Student: The target is a bacterial BON domain-containing protein, or possibly one domain of it, with this sequence: MDQKENQTDLKITQQIRQSVMADGSLSFTAKNVKIITAGGKVTLRGPVKTDAERSAIEAAARKVAGVSQVDNQIEVKK

The starting binder is an antibody Fv: VH: EVQLVESGGGLVQPGGSLRLSCAASGFIISKYNMHWVRQAPGKGLEWVASIIYKWGITSYADSVKGRFTISADTSKNTAYLQMNSLRAEDTAVYYCARLAIDFEDDPTETYWGQGTLVTVSS VL: DIQMTQSPSSLSASVGDRVTITCRASQSIGDDEAWYQQKPGKAPKLLIYSDDDLQSGVPSRFSGSRSGTDFTLTISSLQPEDFATYYCQQRSYLPFTFGQGTKVEIK

In silico complex, binder last:
């Protein structure tokens, strides 16, 4: 699933990405999670190593202005 | 056939600069993560830098942070390592590598160049 | 940064011996650990990824295992072509770090 071109949605995705990249506690795997925003709905997809990582990425997404909904499809794998 | 060829190594004085090149063939480098790993004479492997093209992210070992810059020129299918403020401890063979670390990568697609020697000596 | 403490730093063994090399991570890294073989003048060669998965084309005498933060490379019956230096690597967190290496010499 690819990010659609929409300036507001693109800014949301970029802000979430920046927050995730800045978090030194997140593994390389967690930093590669897909982040897709459409109409203020954020979809999170891919593997992480722990439930803590899954929760941290969702929290980062929810803090961004303009996010109305988070669909957390992240899977915890080893 | 995938190949990585490093160049640009040589003798340089402390405080000097050098730019290493990693010419890629058989794949488009902007679709993969690229890495530089170095090995001082008689010593072990040390990761130096990575570029994650998909997200526009670079990362560096603490020993080189602020002095080295990893980049790429997609028109030349070439990755670069700009090394500034060189010190004697930077003397090493520098390898570029495409490492299959991402969860979407095929592990059988791990490739290393043959390395280029950088000697930092007065 | 995650330190990978590898032991021994060197060993000597005879053809046919069972060889074990260990690597300990300074914190939990899960299963993103790899083993490389390096011969003089050559680039490293991937042997094992994800703790215990054998890279294609690597002989089955090589195996890997994990117990918590301890990782092991085993060569079940050492061959003359196995003299080399072996490195572990964690690939879970940046910076990706290597062990200091184990030189295996054939008697």
């Amino acid at each position: 699933m690819d990010q659609k071109e929409n300036q507001t949605d693109l800014k949301i995705t970029q802000q979430i990405r920046q927050s995730v990249m800045a978090d030194g506690s997140l593994s390389f795997t967690a930093k590669n999670v897909k982040i897709i925003t459409a109409g203020g709905k954020v979809t999170l997809r891919g593997p992480v190593k722990t439930d803590a990582e899954r929760s941290a990425i969702e929290a980062a997404a929810r803090k961004v202005a303009g996010v109305s909904q988070v669909d957390n499809q992240i899977e915890v794998k080893k | 056939e995938v190949q990585l060829v490093e160049s640009g190594g040589g003798l340089v004085q402390p405080g000097g600069s050098l730019r290493l090149s990693c010419a890629a063939s058989g794949f488009i480098i902007s679709k993969y993560n690229m890495h530089w790993v170095r090995q001082a004479p008689g010593k072990g492997l040390e990761w130096v830098a990575s570029i994650i093209y998909k997200w526009g992210i670079t990362s560096y070992a603490d020993s080189v942070k602020g002095r080295f810059t990893i980049s790429a020129d997609t028109s030349k299918n070439t990755a670069y390592l700009q090394m500034n403020s060189l010190r004697a401890e930077d003397t090493a063979v520098y390898y570029c590598a495409r490492l299959a670390i991402d969860f979407e990568d095929d592990p059988t697609e791990t490739y290393w160049g043959q390395g280029t020697l950088v000697t930092v000596s007065s | 940064d995650i330190q990978m403490t590898q032991s021994p730093s060197s060993l000597s063994a005879s053809v046919g011996d069972r060889v074990t090399i260990t690597c300990r991570a300074s914190q939990s890294i899960g299963d993103d650990e790899a083993w490389y073989q390096q011969k003089p003048g050559k680039a490293p060669k991937l042997l094992i990824y994800s703790d215990d998965d054998l890279q294609s084309g690597v002989p089955s005498r090589f195996s890997g295992s994990r117990s918590g933060t301890d990782f092991t490379l085993t060569i079940s019956s050492l061959q003359p072509e196995d003299f080399a230096t072996y490195y572990c690597q964690q690939r879970s967190y940046l910076p990706f770090t290597f062990g200091q290496g184990t030189k295996v010499e054939i008697k």

Which part of the target is the site?

Tutor: It spans helical residues from T13 to N32, including a loop at G24 to S27, along with strand residue I35 and loop residues P47 and K49. Target residues go unprefixed, H: and L: mark the antibody's heavy and light chains, and numbering is sequential along each chain. Every structure and outcome here is computed, with no affinity measurement behind it.

Student: What does H:D102→L with L:L94→P do, in CDR-H3 and CDR-L3?

Tutor: The starting design has no reliable pose, so neither residue has a known partner. The mutant ranks worse and is also unplaced, which leaves no contacts to explain why.

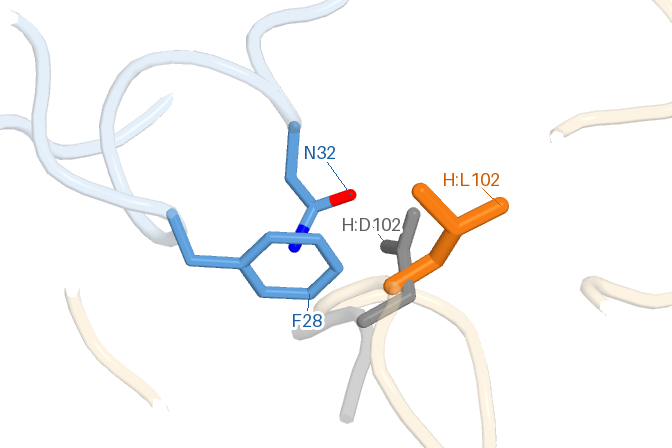
H:D102→L near F28 and N32, with the old binder laid onto the new pose, the old side chain gray, the new one orange and target residues blue. Here and below, any dashes link polar atoms that lie close in one sampled model; the text counts only contacts that most of the models share.

Student: And H:N33→S in CDR-H1 with L:L94→Q, again without known contacts?

Tutor: The ranking is about the same. Shortening one polar side chain and making a leucine polar yields no dependable pose, so the start remains the working design.

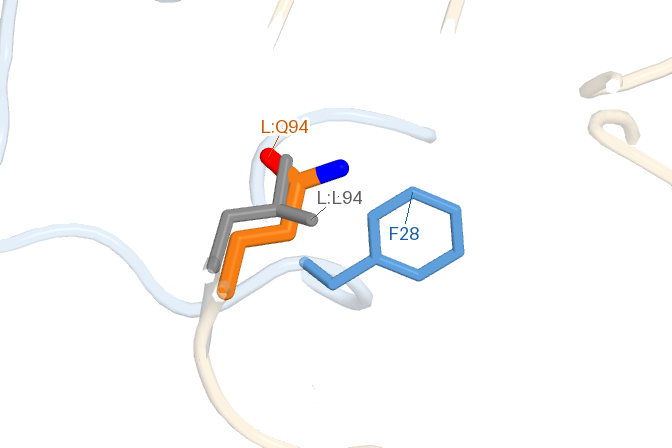
L:L94→Q beside F28.

Student: What about L:Y93→E and L:F96→Y, at two CDR-L3 aromatics with unknown partners?

Tutor: The predicted effect is negative. The loop gains a charge and becomes more polar, but with the pose still uncertain, I can't tie that to the result.

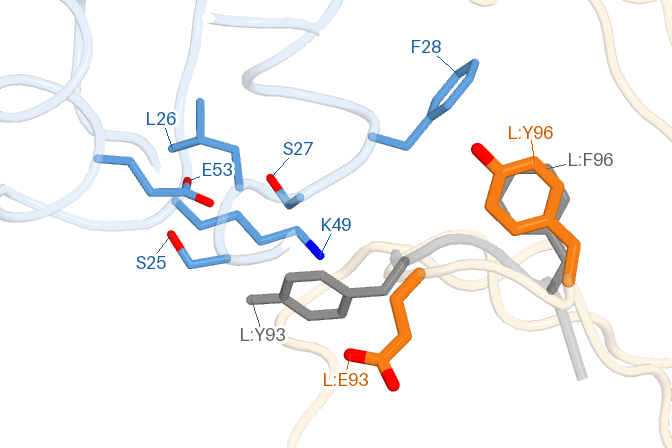
L:Y93→E and L:F96→Y with S25 to F28, K49 and E53.

Student: Suppose H:W55→Q removes a tryptophan from CDR-H2 while L:D31→W adds one to CDR-L1?

Tutor: Neither old residue has an established contact. This mutant ranks worse, and how it meets the target stays unresolved.

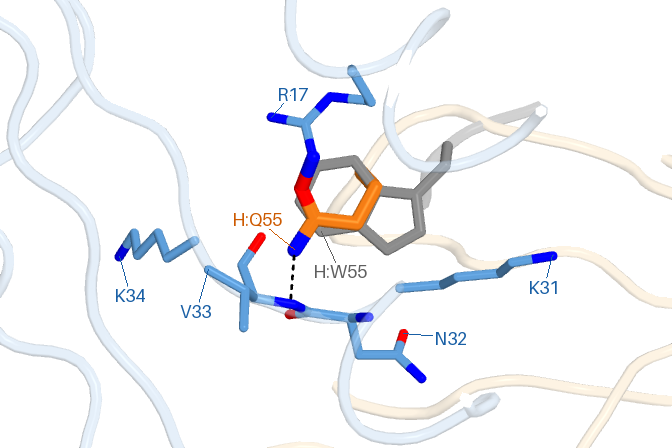
H:W55→Q with R17 and K31 to K34.

Student: How do L:I29→L and L:D31→F fare, both in the unplaced CDR-L1?

Tutor: They rank worse, with no trustworthy pose. Both mutants with an aromatic at L:31 fall behind, which may favor aspartate there, though each has a second mutation.

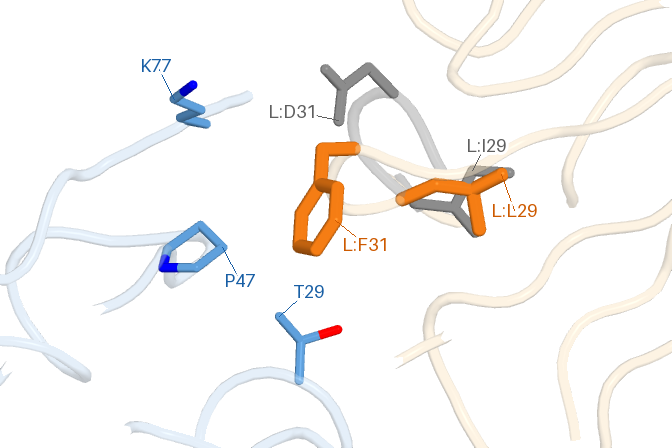
L:D31→F and L:I29→L near T29, P47 and K77, with the old binder laid onto the new pose.

Student: What if H:D102→L comes with L:S92→D, L:L94→Y and L:F96→T?

Tutor: These CDR3 residues have no assigned partners, and changing them has a negative predicted effect. No clear interface emerges. H:D102→L now appears in two losing mutants, but never alone.

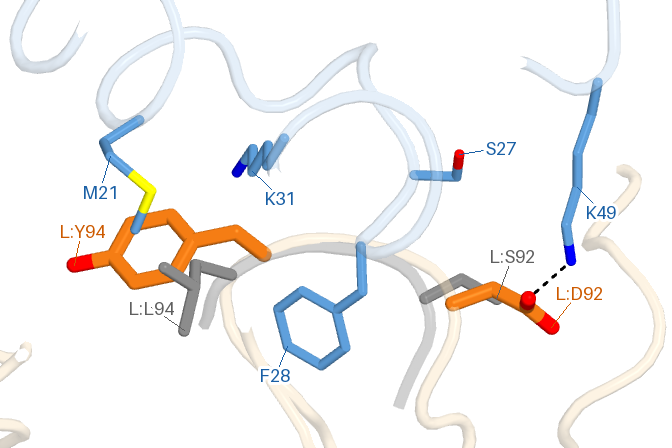
L:L94→Y and L:S92→D near M21, S27, F28, K31 and K49, with the old binder laid onto the new pose.

Student: And H:I52→Y in CDR-H2 with L:R91→I in CDR-L3, whose contacts are equally unknown?

Tutor: The predicted effect is roughly neutral. Adding a ring and removing a charge leaves the pose in doubt, and we keep the starting design.

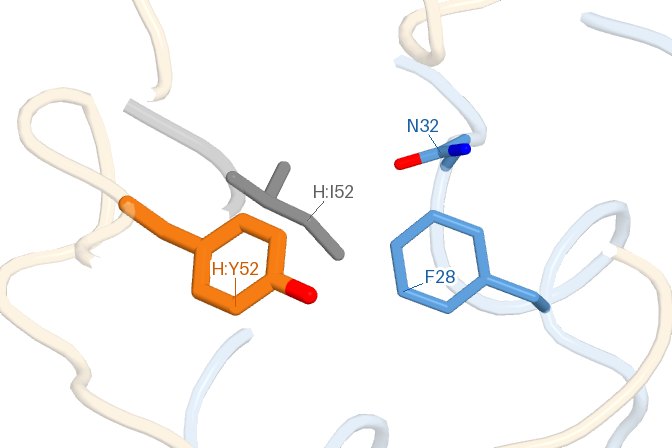
H:I52→Y beside F28 and N32.

Student: What happens with L:D53→N in CDR-L2 and L:S92→Y in CDR-L3?

Tutor: Neither has a known partner beforehand. The mutant ranks better and becomes the working design, now with a credible pose. L:Y92 lies against S27 and K49, and its backbone hydrogen-bonds to that of F28. A ring can cover lysine's long carbon chain as serine cannot, which plausibly steadies the loop. L:N53 makes no consistent contact, though losing its charge could still matter.

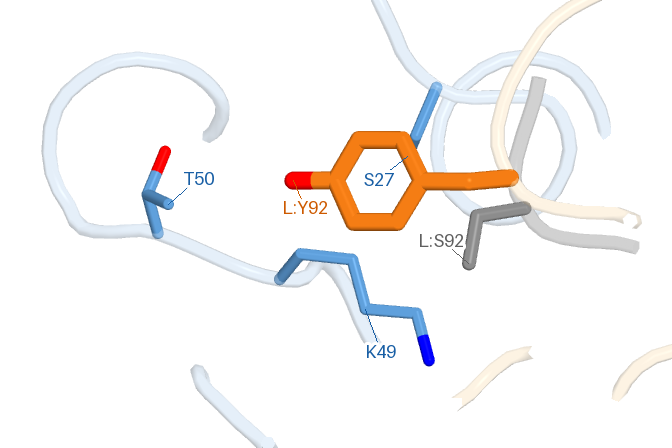
L:S92→Y with S27, K49 and T50.

Student: From there, what about H:F103→G and L:L94→A?

Tutor: H:F103 rests against N32, V33, G46 and P47, and L:L94 against F28. Trimming both ranks far worse, and the pose becomes uncertain. Lost hydrophobic packing is a likely cause, but this pair can't show which loss counts.

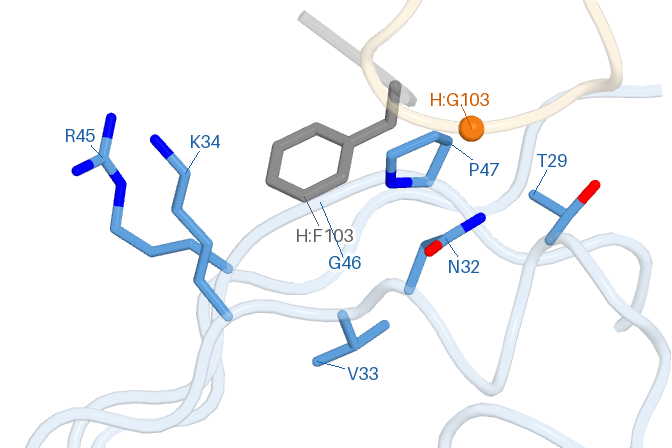
H:F103→G with T29, N32 to K34 and R45 to P47.

Student: How about L:D32→R in CDR-L1 with L:Y93→F?

Tutor: L:D32 forms a salt bridge with K49, while L:Y93 lies along S25, L26 and S27. The predicted effect is strongly negative, with no reliable pose left. Arginine would put a positive charge opposite K49, so I suspect repulsion, although the missing tyrosine hydroxyl may contribute.

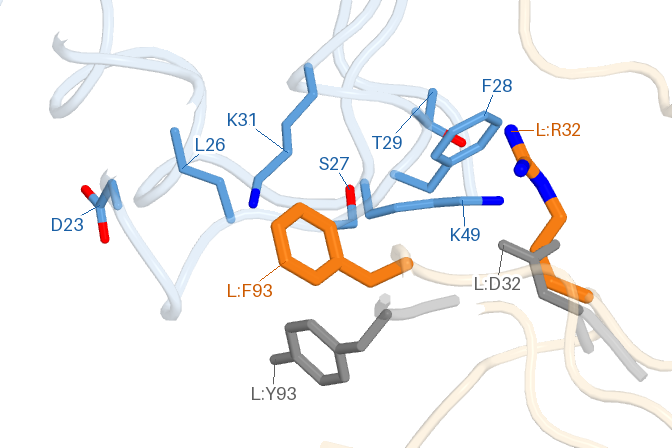
L:Y93→F and L:D32→R near D23, L26 to T29, K31 and K49, with the mutant laid onto the earlier design's pose.

Student: And H:S59→T in CDR-H2 with L:Y93→W?

Tutor: H:S59 only grazes M21, and L:Y93 covers S25 to S27. This ranks worse, and the pose again becomes doubtful. Both side chains grow, so crowding is possible, but there are no contacts to confirm it.

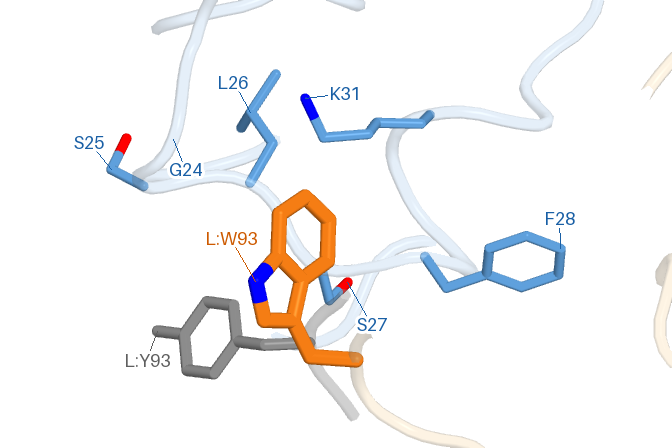
L:Y93→W with G24 to F28 and K31.

Student: What does H:I57→G in CDR-H2 do together with H:F103→G?

Tutor: H:I57 leans on R17 and M21, and H:F103 on N32, V33, G46 and P47. The mutant ranks far better and is our new working design. H:G57 just brushes R17 and M21, and H:G103 brushes P47. H:W55 also loses its hydrogen bond to the N32 backbone and its contact with K34. Thinner contacts don't explain the gain, though glycine may let the loops settle with less strain. Since H:F103→G occurs in both a gain and a loss, L:L94→A becomes the likelier culprit earlier, unless H:I57→G compensates here.

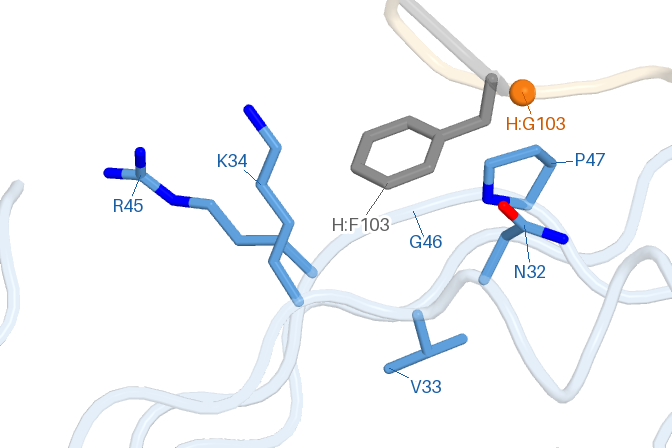
H:F103→G with N32 to K34 and R45 to P47.

Student: What about H:W55→D and L:Y93→K, replacing aromatics with charges?

Tutor: At this point H:W55 touches R17, and L:Y93 touches L26 and S27. The predicted effect is strongly positive, so both carry forward. H:D55 sits against T13 and R17 and forms a salt bridge with the arginine. L:K93 stays against L26 and hydrogen-bonds to the G24 backbone. Nearby, H:K54 gains contact with N32 and K34, including a hydrogen bond to the N32 backbone. Each new residue seems to suit a polar partner, an acid for arginine and an amine for a carbonyl, but their shares can't be separated.

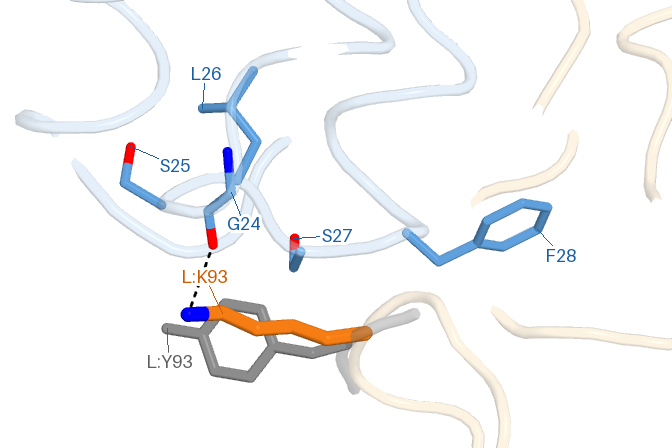
L:Y93→K with G24 to F28.

Student: And H:S30→R in CDR-H1 with H:Y53→P in CDR-H2?

Tutor: Neither old residue is in steady touch with the target. The mutant ranks worse. The new residues make no lasting contact either, but H:K54 loses its hold on N32 and K34. Proline restricts the backbone and may displace that neighboring lysine.

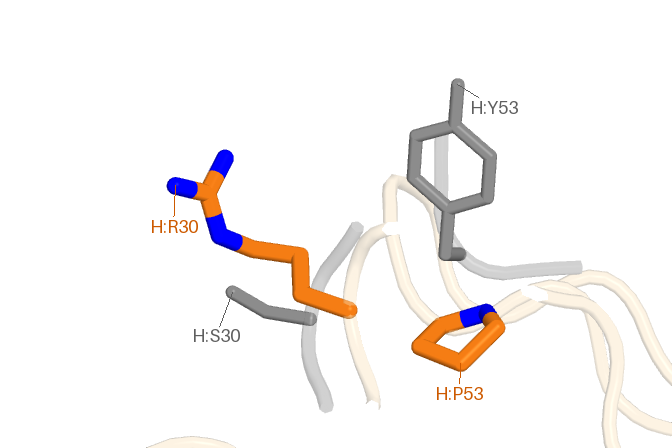
H:S30→R and H:Y53→P, with no target residue close enough to be drawn.

Student: What if H:S30→R comes with H:Y53→T, plus H:I101→V and H:E104→D in CDR-H3?

Tutor: H:S30 and H:Y53 have no steady partners, H:I101 contacts F28, and H:E104 skims F28 and N32. This ranks better, and all four enter the working design. H:V101 meets both F28 and N32, and H:D104 hydrogen-bonds to N32. H:N33 gains contact with F28, and H:I52 with R17. H:K54 gives up its packing and backbone bond at N32 for a different hydrogen bond to that residue. Shorter CDR-H3 side chains may allow a closer fit, though no mutation is tested alone. H:R30 and H:T53 stay off the target, and tolerating the arginine here points to proline as the earlier problem.

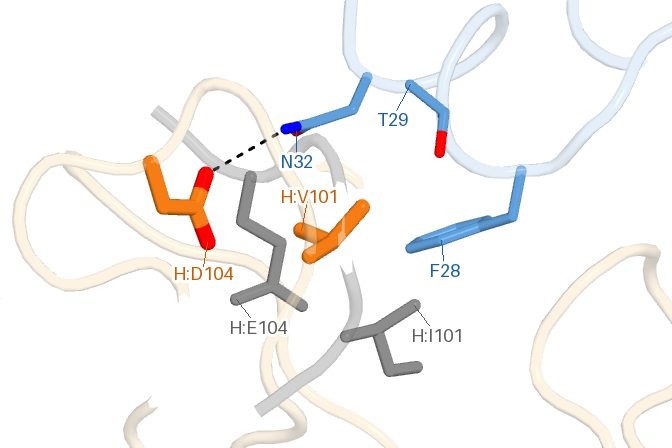
H:I101→V and H:E104→D with F28, T29 and N32.

Student: How do H:I52→L, H:G57→S, H:V101→I and H:D104→A fare?

Tutor: H:I52 sits against R17, M21 and F28, and H:G57 grazes R17 and M21. H:V101 meets F28 and N32, and H:D104 bonds to N32. The mutant ranks far worse. H:L52 keeps M21 and F28 but loses R17, H:S57 rests on M21, H:I101 hardly reaches F28, and H:A104 has no steady contact. H:D55 also leaves T13, and the H:D102 backbone loses its hydrogen bond to N32. Alanine's side chain cannot hydrogen-bond, and the other shape changes probably disturb the fit further.

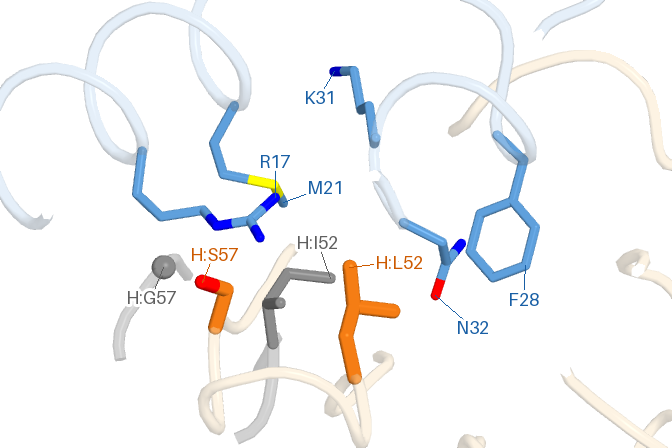
H:I52→L and H:G57→S with R17, M21, F28, K31 and N32.

Student: And L:Y92→W with L:K93→L?

Tutor: L:Y92 lies on S27 and K49 with its backbone bonded to F28, while L:K93 contacts L26 and bonds to the G24 backbone. The predicted effect is strongly negative. L:W92 keeps the tyrosine's contacts, but L:L93 merely skims G24 to S27. Losing the lysine's hydrogen bond is the likelier cause, though the larger ring isn't cleared. A new salt bridge between H:D102 and K49 doesn't rescue the mutant.

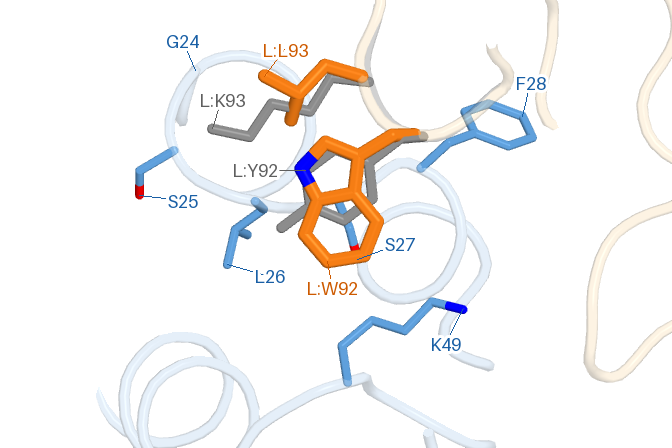
L:Y92→W and L:K93→L with G24 to F28 and K49.

Student: So which design comes out on top?

Tutor: The one carrying H:S30→R, H:Y53→T, H:W55→D, H:I57→G, H:I101→V, H:F103→G, H:E104→D, L:D53→N, L:S92→Y and L:Y93→K. It ranks far better than the start, and its interface is predicted with confidence. Its sequence is: VH: EVQLVESGGGLVQPGGSLRLSCAASGFIIRKYNMHWVRQAPGKGLEWVASIITKDGGTSYADSVKGRFTISADTSKNTAYLQMNSLRAEDTAVYYCARLAVDGDDDPTETYWGQGTLVTVSS VL: DIQMTQSPSSLSASVGDRVTITCRASQSIGDDEAWYQQKPGKAPKLLIYSDDNLQSGVPSRFSGSRSGTDFTLTISSLQPEDFATYYCQQRYKLPFTFGQGTKVEIK

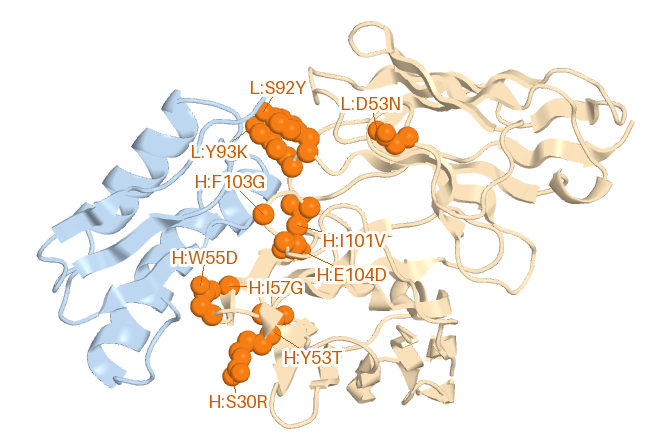
The whole final complex, with the target pale blue, the binder pale orange and side chains that differ from the start as orange spheres.

Student: What does this target want from a binder?

Tutor: The predictions favor a snug, largely hydrophobic pocket around F28, built from H:N33, H:H35, H:I52, H:V101, L:L94 and L:F96, with H:I52 also covering R17 and M21. Beside it, N32 takes hydrogen bonds from H:N33, H:K54, H:D104 and the H:D102 backbone.

At the edges, they favor acids facing the target's basic residues: H:D55 for R17 and L:D32 for K49. L:92 suits a tyrosine that lies over S27 and K49 while its backbone pairs with F28, and L:93 suits a lysine that reaches the G24 backbone. Bulk isn't needed everywhere, as the glycines at H:57 and H:103 suggest.

They argue against a positive charge at L:32, proline at H:53, alanine at L:94 or H:104, and leucine in place of L:K93. Every mutant combines mutations, so each of these single-position preferences remains an inference.